# Mutating a minibinder against acireductone dioxygenase

An arginine sat on a strand of *Bacillus cereus* acireductone dioxygenase, a positive charge in a site lined with leucines, phenylalanines and several acidic residues. A 69-residue minibinder met this site with two helices and their neighbouring loops.

Target sequence: MAQIRIHEVNTRIENEVEVSKFLQEEGVLYEKWNISKLPPHLNENYSLTDENKAEILAVFSKEIADVSARRGYKAHDVISLSNSTPNLDELLINFQKEHHHTDDEVRFIVSGHGIFAIEGKDGTFFDVELEPGDLISVPENARHYFTLQDDRQVVAIRIFVTTEGWVPIY

Starting binder: QRHYTDEDIRAILLPKMVLGMDAQKEHAIRMFLENGLADRAEKALKELGDEEFLNLFYKLREEYEKENQ

In silico complex, binder last:
């Protein structure tokens, strides 16, 4: 279950019902998918082959199709970030640049952790701390940035509004 | 129009080099070409050292220049 940290007051929201309500009020789509469906050889595997990535997409194909039909999403892939990723430190610095774009940014966490920092409707930022089984969609034009937790790794399904993706606006 | 620094241009290109699908790489290149950022994008791509990504840039730049003669 995702947890929230409100930046200005450093207050946390950890209760599942309160987290879901908070994100709904901010216009952030949040869902939980059944991560226990994931076969063991795909879990916590940060050296995924192309075949492994196709297997991950097959495991969650219904959930991907359902959310894509509801939201108009057209493409998806699997990414992995870890200490073996080329240029990881620079990538993390780049992901932490506050930006927005005209498309939803959609991630489902397969393994590891991720943090989205999002500007709320009142102009203050909050973190969404994501764990395996969490789906988030950061809405178009919301200012945000991304980072990893201390374990410095994540495997995620990325879902895109268009096959061409988006370019950040800083 | 948003101002991109040279650091911003690299910040756009590096994630696409490491994580991007081909269509995402092409879209970024076309955006740079259409906004007068071709020379700065070329410089950044040379610094990144991904030969295939740089070759894609040259292909798309040539196409763009022919269309805009």
């Amino acid at each position: 279950m995702a947890q929230i940290r409100i930046h200005e007051v450093n207050t946390r929201i950890e209760n599942e019902v309160e987290v879901s309500k908070f994100l709904q009020e901010e216009g952030v789509l949040y869902e939980k998918w059944n991560i226990s469906k994931l076969p063991p050889h795909l879990n916590e595997n940060y050296s995924l082959t192309d075949e492994n990535k196709a297997e991950i997409l097959a495991v969650f194909s219904k959930e991907i199709a359902d959310v894509s039909a509801r939201r108009g999403y057209k493409a998806h892939d699997v990414i992995s970030l870890s200490n073996s990723t080329p240029n990881l430190d620079e990538l993390l610095i780049n992901f932490q640049k506050e930006h927005h774009h005209t498309d939803d940014e959609v991630r489902f966490i397969v393994s590891g952790h991720g943090i989205f920092a999002i500007e709320g409707k009142d102009g203050t930022f909050f973190d969404v701390e994501l764990e395996p089984g969490d789906l988030i969609s950061v809405p178009e034009n919301a200012r945000h940035y991304f980072t990893l937790q201390d374990d410095r790794q994540v495997v995620a399904i990325r879902i895109f509004v268009t096959t061409e993706g988006w370019v950040p606006i800083y | 129009q948003r101002h991109y620094t040279d650091e911003d241009i690299r910040a756009i290109l590096l994630p696409k080099m490491v994580l991007g699908m081909d269509a995402q790489k092409e879209h970024a290149i076309r955006m740079f070409l259409e906004n007068g950022l071709a020379d700065r994008a070329e410089k950044a791509l040379k610094e990144l050292g991904d030969e295939e990504f740089l070759n894609l840039f040259y292909k798309l730049r040539e196409e763009y220049e022919k269309e805009n003669q």

All structures and binding effects here were computed rather than measured, so they may be mistaken. Each candidate carried one mutation and was compared with the reference, the best design up to that point.

## 1. Tyrosine in place of Arg2

The binder's Arg2, in its opening loop, rested against the target's Ile169. Tyrosine was predicted to leave binding about the same and was not kept. The ring found no lasting partner, but the binder's Gln1 took over at Ile169, perhaps compensating.

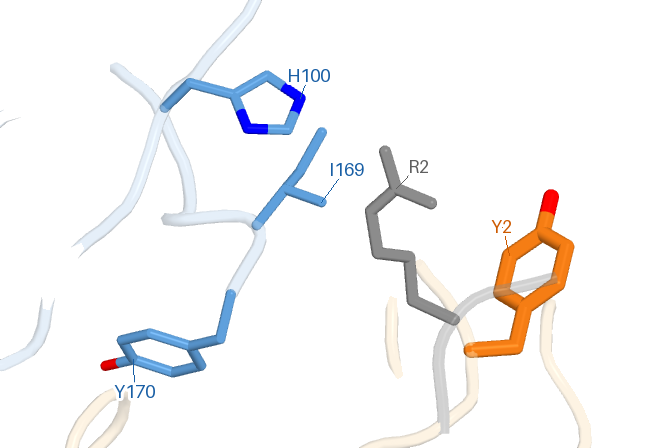
Tyrosine (orange) in place of Arg2 (gray), with target residues His100, Ile169 and Tyr170 in blue. Throughout, dashed lines are the polar contacts of just the one model drawn; the text follows the consensus of the predictions, so the two can differ.

## 2. Tyrosine in place of Gln24

Gln24, on the binder's second helix, lay against the target's Phe160 and Glu164. Tyrosine was expected to hurt and was dropped. The complex could not be modelled reliably, leaving no contacts to explain why.

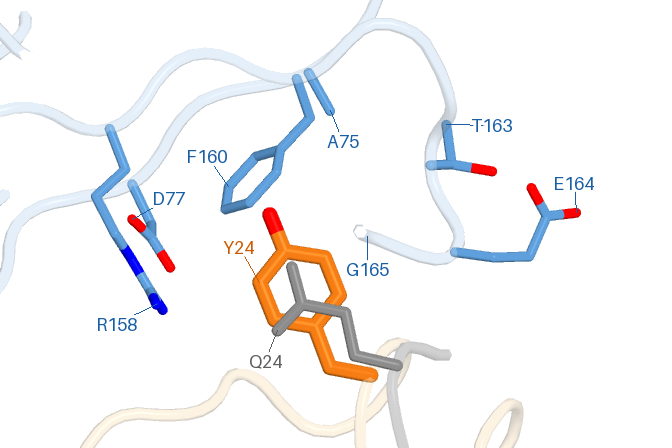
Tyrosine in place of Gln24, with target residues including Asp77, Arg158, Phe160 and Glu164.

## 3. Phenylalanine in place of Gln24

The same glutamine, beside the target's Phe160 and Glu164, became phenylalanine. This was predicted to weaken binding, so glutamine stayed. The ring kept those partners and reached Gly165, but the binder's Arg2 and Tyr4 lost their original contacts. Both results suggested that an aromatic ring fitted this partly polar spot poorly.

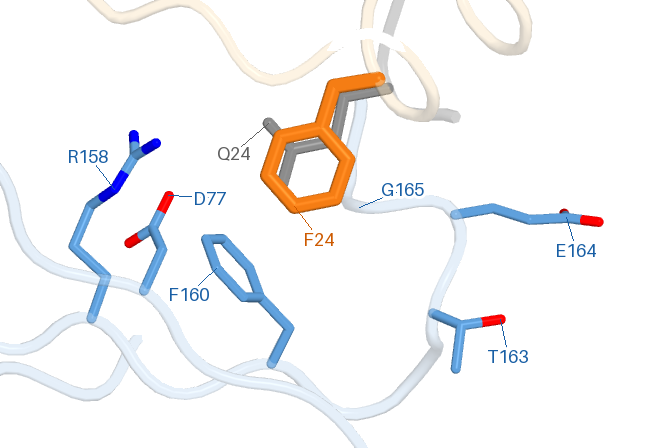
Phenylalanine in place of Gln24, with target residues including Phe160, Glu164 and Gly165.

## 4. Lysine in place of Leu19

Leu19, on the binder's first helix, nestled against the target's Ile79 and Leu81 while its backbone hydrogen-bonded to Arg158. Lysine was predicted to weaken binding greatly and was rejected. No dependable arrangement of the complex emerged. A plausible cause was the cost of pulling a charged group out of water and onto a hydrophobic patch.

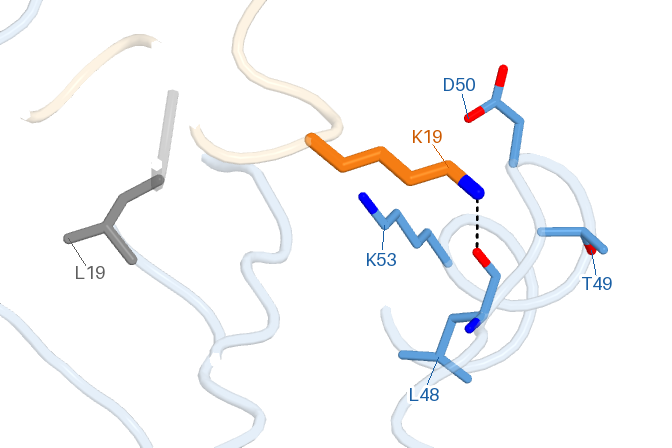
Lysine in place of Leu19, with the old binder laid onto the new pose and target residues Leu48, Thr49, Asp50 and Lys53.

## 5. Phenylalanine in place of His27

His27, on the binder's second helix, touched the target's Glu164. Phenylalanine was expected to make little difference, and the reference stood. The ring also reached the target's Trp166 and Val167, but this wider contact apparently brought no net gain.

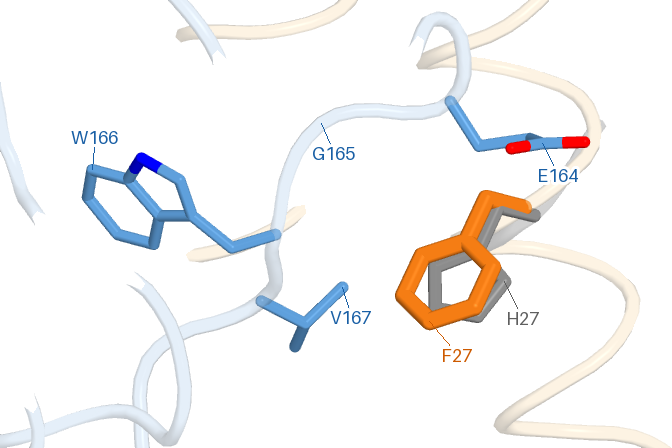
Phenylalanine in place of His27, with target residues Glu164 through Val167.

## 6. Lysine in place of Arg10

Arg10, on the binder's first helix, lay along the target's Glu90 and formed a salt bridge with it. Lysine was expected to hurt and was discarded. It only grazed the target's Asn94, and contacts with Arg158 and Phe160 slipped elsewhere. Positive charge alone seemed insufficient: arginine's longer reach and forked, hydrogen-bonding tip probably mattered.

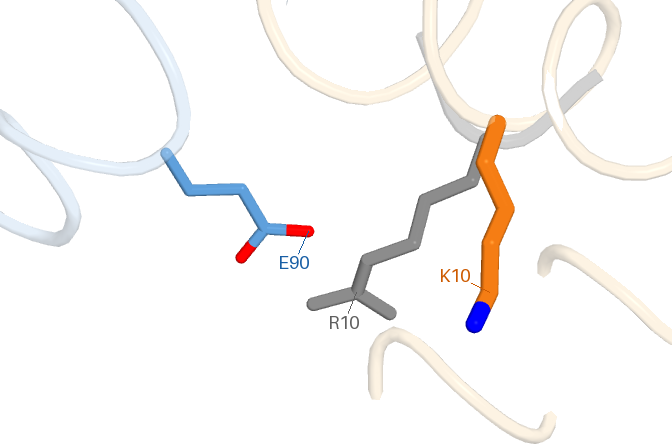
Lysine in place of Arg10, with the target's Glu90.

## 7. Alanine in place of Lys16

Lys16, on the binder's first helix, hydrogen-bonded to the backbone of the target's Trp166. With alanine, predicted binding hardly changed, and lysine stayed. Alanine made no stable contact, but the binder's Glu7 gained a salt bridge to the target's Lys97. Either the original bond was worth little or gains elsewhere covered its loss.

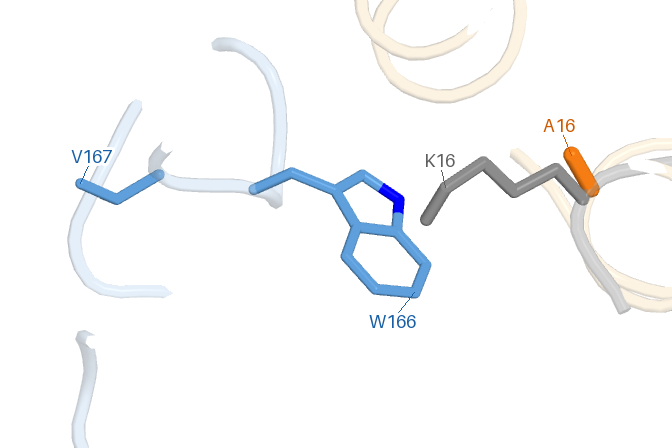
Alanine in place of Lys16, with the target's Trp166 and Val167.

## 8. Leucine in place of Pro15

Pro15, within the binder's first helix, sat against the target's Leu91 and Phe95. Leucine was expected neither to help nor to hurt and was not adopted. It held Phe95 but lost Leu91. Elsewhere the binder gained packing at the target's Trp166 and lost some at Tyr170, possibly an even trade.

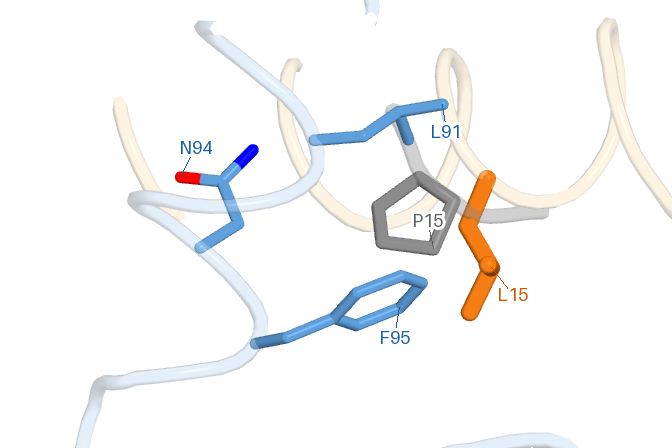
Leucine in place of Pro15, with the target's Leu91, Asn94 and Phe95.

## 9. Phenylalanine in place of Tyr4

Tyr4, in the binder's opening loop, hydrogen-bonded to the backbone of the target's Pro168 and leaned on Tyr170. Phenylalanine was predicted to weaken binding slightly, so tyrosine remained. The new ring had no persistent contact, suggesting that the hydroxyl helped position the loop. Other candidates had lost Tyr4's contacts at no net cost, however, so this anchor looked modest.

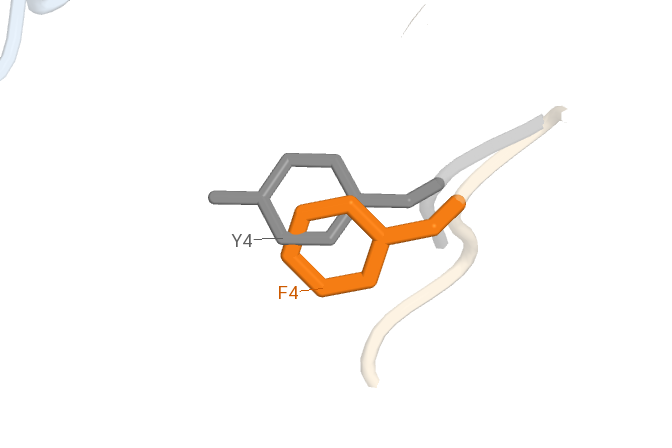
Phenylalanine in place of Tyr4, with the old binder laid onto the new pose and no target residue near enough to draw.

## 10. Glutamate in place of Pro15

The binder's Pro15, next to the target's Leu91 and Phe95, now became glutamate. The mutation was predicted to strengthen binding, and this candidate became the reference. Glu15 still touched Phe95 and added a salt bridge to the target's Arg158.

Proline can strain a helix, but leucine had also removed it and kept the Phe95 contact, without benefit. The charge pairing was therefore the likelier explanation. Glutamate can lay its short carbon stem against a ring while offering its acidic tip to an arginine.

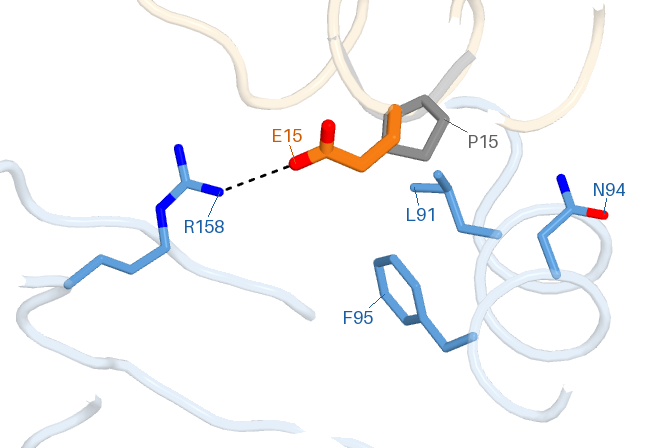
Glutamate in place of Pro15, with the target's Leu91, Asn94, Phe95 and Arg158.

## 11. Methionine in place of Arg10

In the new reference, the binder's Arg10 still paired with the target's Glu90. Methionine was predicted to weaken binding and was set aside. Long but uncharged, it settled on no target residue. Both replacements here had lost the salt bridge, which pointed to that pairing as arginine's main contribution.

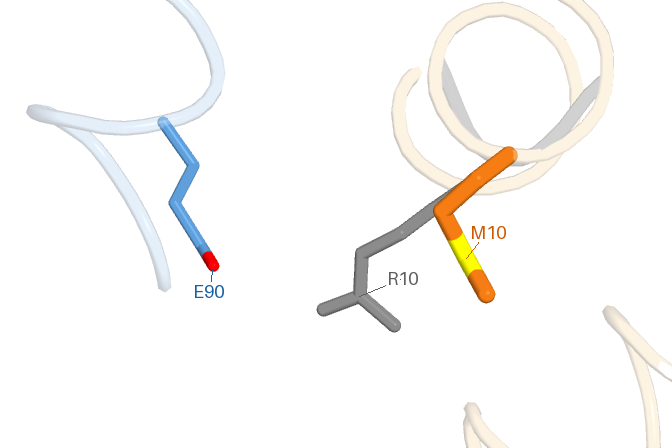
Methionine in place of Arg10, with the target's Glu90.

## 12. Tyrosine in place of His27

The binder's His27, still against the target's Glu164, became tyrosine. Binding was predicted to stay about level, so histidine was retained. Tyrosine kept Glu164 and added the target's Val167. As with phenylalanine, the position seemed to tolerate a larger ring without rewarding it.

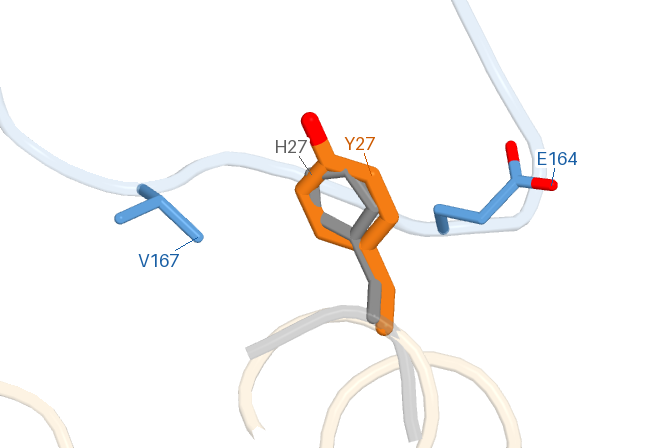
Tyrosine in place of His27, with the target's Glu164 and Val167.

## 13. Isoleucine in place of Met31

Met31, on the binder's second helix, pressed against the target's Val167. Isoleucine was expected to help slightly and joined Glu15 in the reference. It only brushed Val167, while the binder's Arg2 gained a hydrogen bond to that valine's backbone. The shorter side chain may have let the opening loop settle differently.

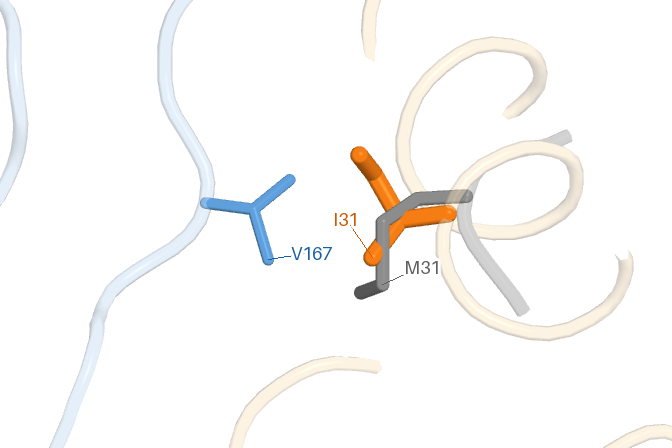
Isoleucine in place of Met31, with the target's Val167.

## 14. Histidine in place of Leu14

Leu14, on the binder's first helix, fitted against the target's Asn87, Glu90 and Leu91. Histidine was expected to hurt and was not carried forward. It kept Glu90 and Leu91 but lost Asn87. The target's Arg158 also lost its salt bridge to the binder's Glu15 and a hydrogen bond that Gln24 had by then acquired. The flat, polar ring may have shifted the helix enough to disturb both.

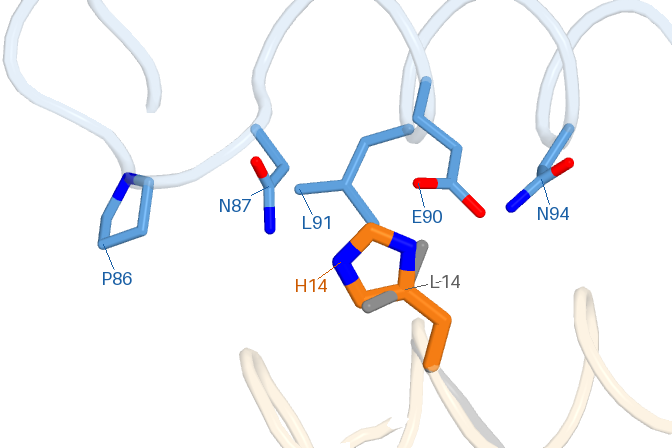
Histidine in place of Leu14, with target residues including Asn87, Glu90 and Leu91.

## 15. Histidine in place of Met17

Met17, on the binder's first helix, made only glancing contact with the target's Asn87. Histidine was predicted to have little effect, and the reference held. It formed no lasting contact, consistent with a position at the rim of the interface.

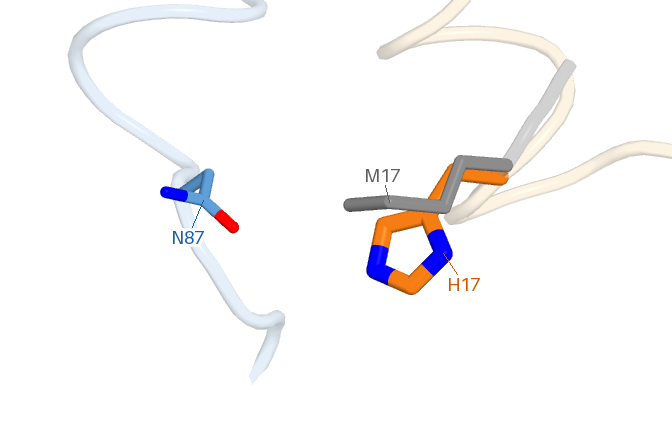
Histidine in place of Met17, with the target's Asn87.

## 16. Histidine in place of Asp8

Asp8, on the binder's first helix, formed a salt bridge with the target's Lys97 and touched Tyr170. Histidine was predicted to strengthen binding slightly and was kept. It gave up the salt bridge but stayed against Tyr170. Its ring may have suited that aromatic neighbour better, though the contacts alone did not explain the gain.

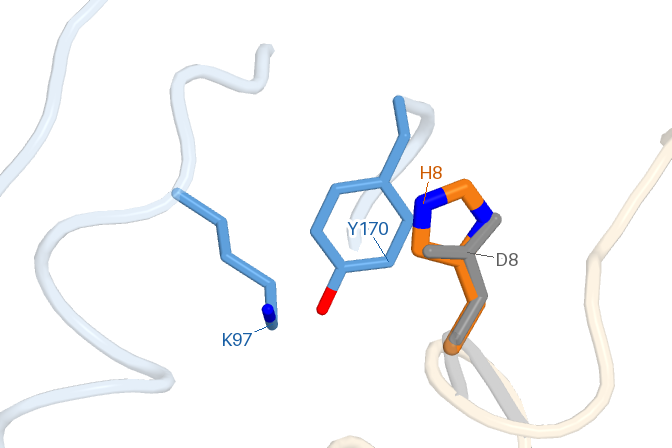
Histidine in place of Asp8, with the target's Lys97 and Tyr170.

## What the target wanted

The best design combined His8, Glu15 and Ile31. It was predicted to bind far more strongly than the starting binder, with a confidently modelled interface.

Final binder: QRHYTDEHIRAILLEKMVLGMDAQKEHAIRIFLENGLADRAEKALKELGDEEFLNLFYKLREEYEKENQ

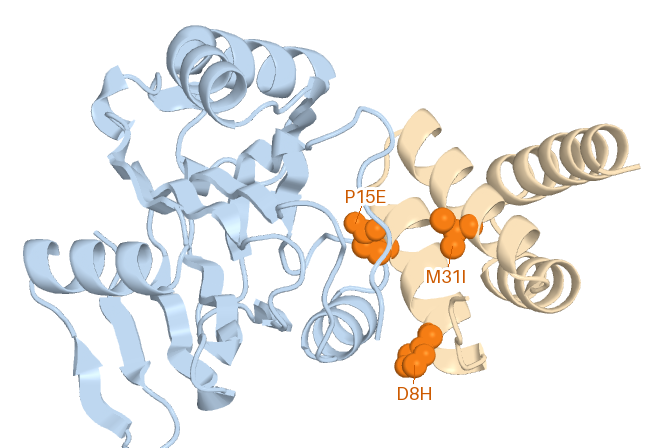
The whole final complex, with the target pale blue, the binder pale orange and the side chains that differ from the start as orange spheres.

The predictions favored a first helix that combined hydrophobic packing with well-placed charges. The binder's Leu19 covered the target's Ile79 and Leu81, and its Leu14 sat against Leu91. Alongside them, glutamate at binder position 15 paired with the target's Arg158, and arginine at position 10 with Glu90. On the second helix, glutamine was preferred at position 24, where it ended up hydrogen-bonded to the target's Asp77 and Arg158.

Smaller preferences lay along the target loop from Val167 to Tyr170: tyrosine at binder position 4, histidine at 8 and isoleucine at 31. The binder's Ile12 also lay on this loop but was never varied. Positions 2, 16, 17 and 27 tolerated the mutations tried.

The predictions argued against lysine at binder position 19 above all, and also against histidine at 14, aromatic rings at 24 and giving up Arg10, even for another positive charge.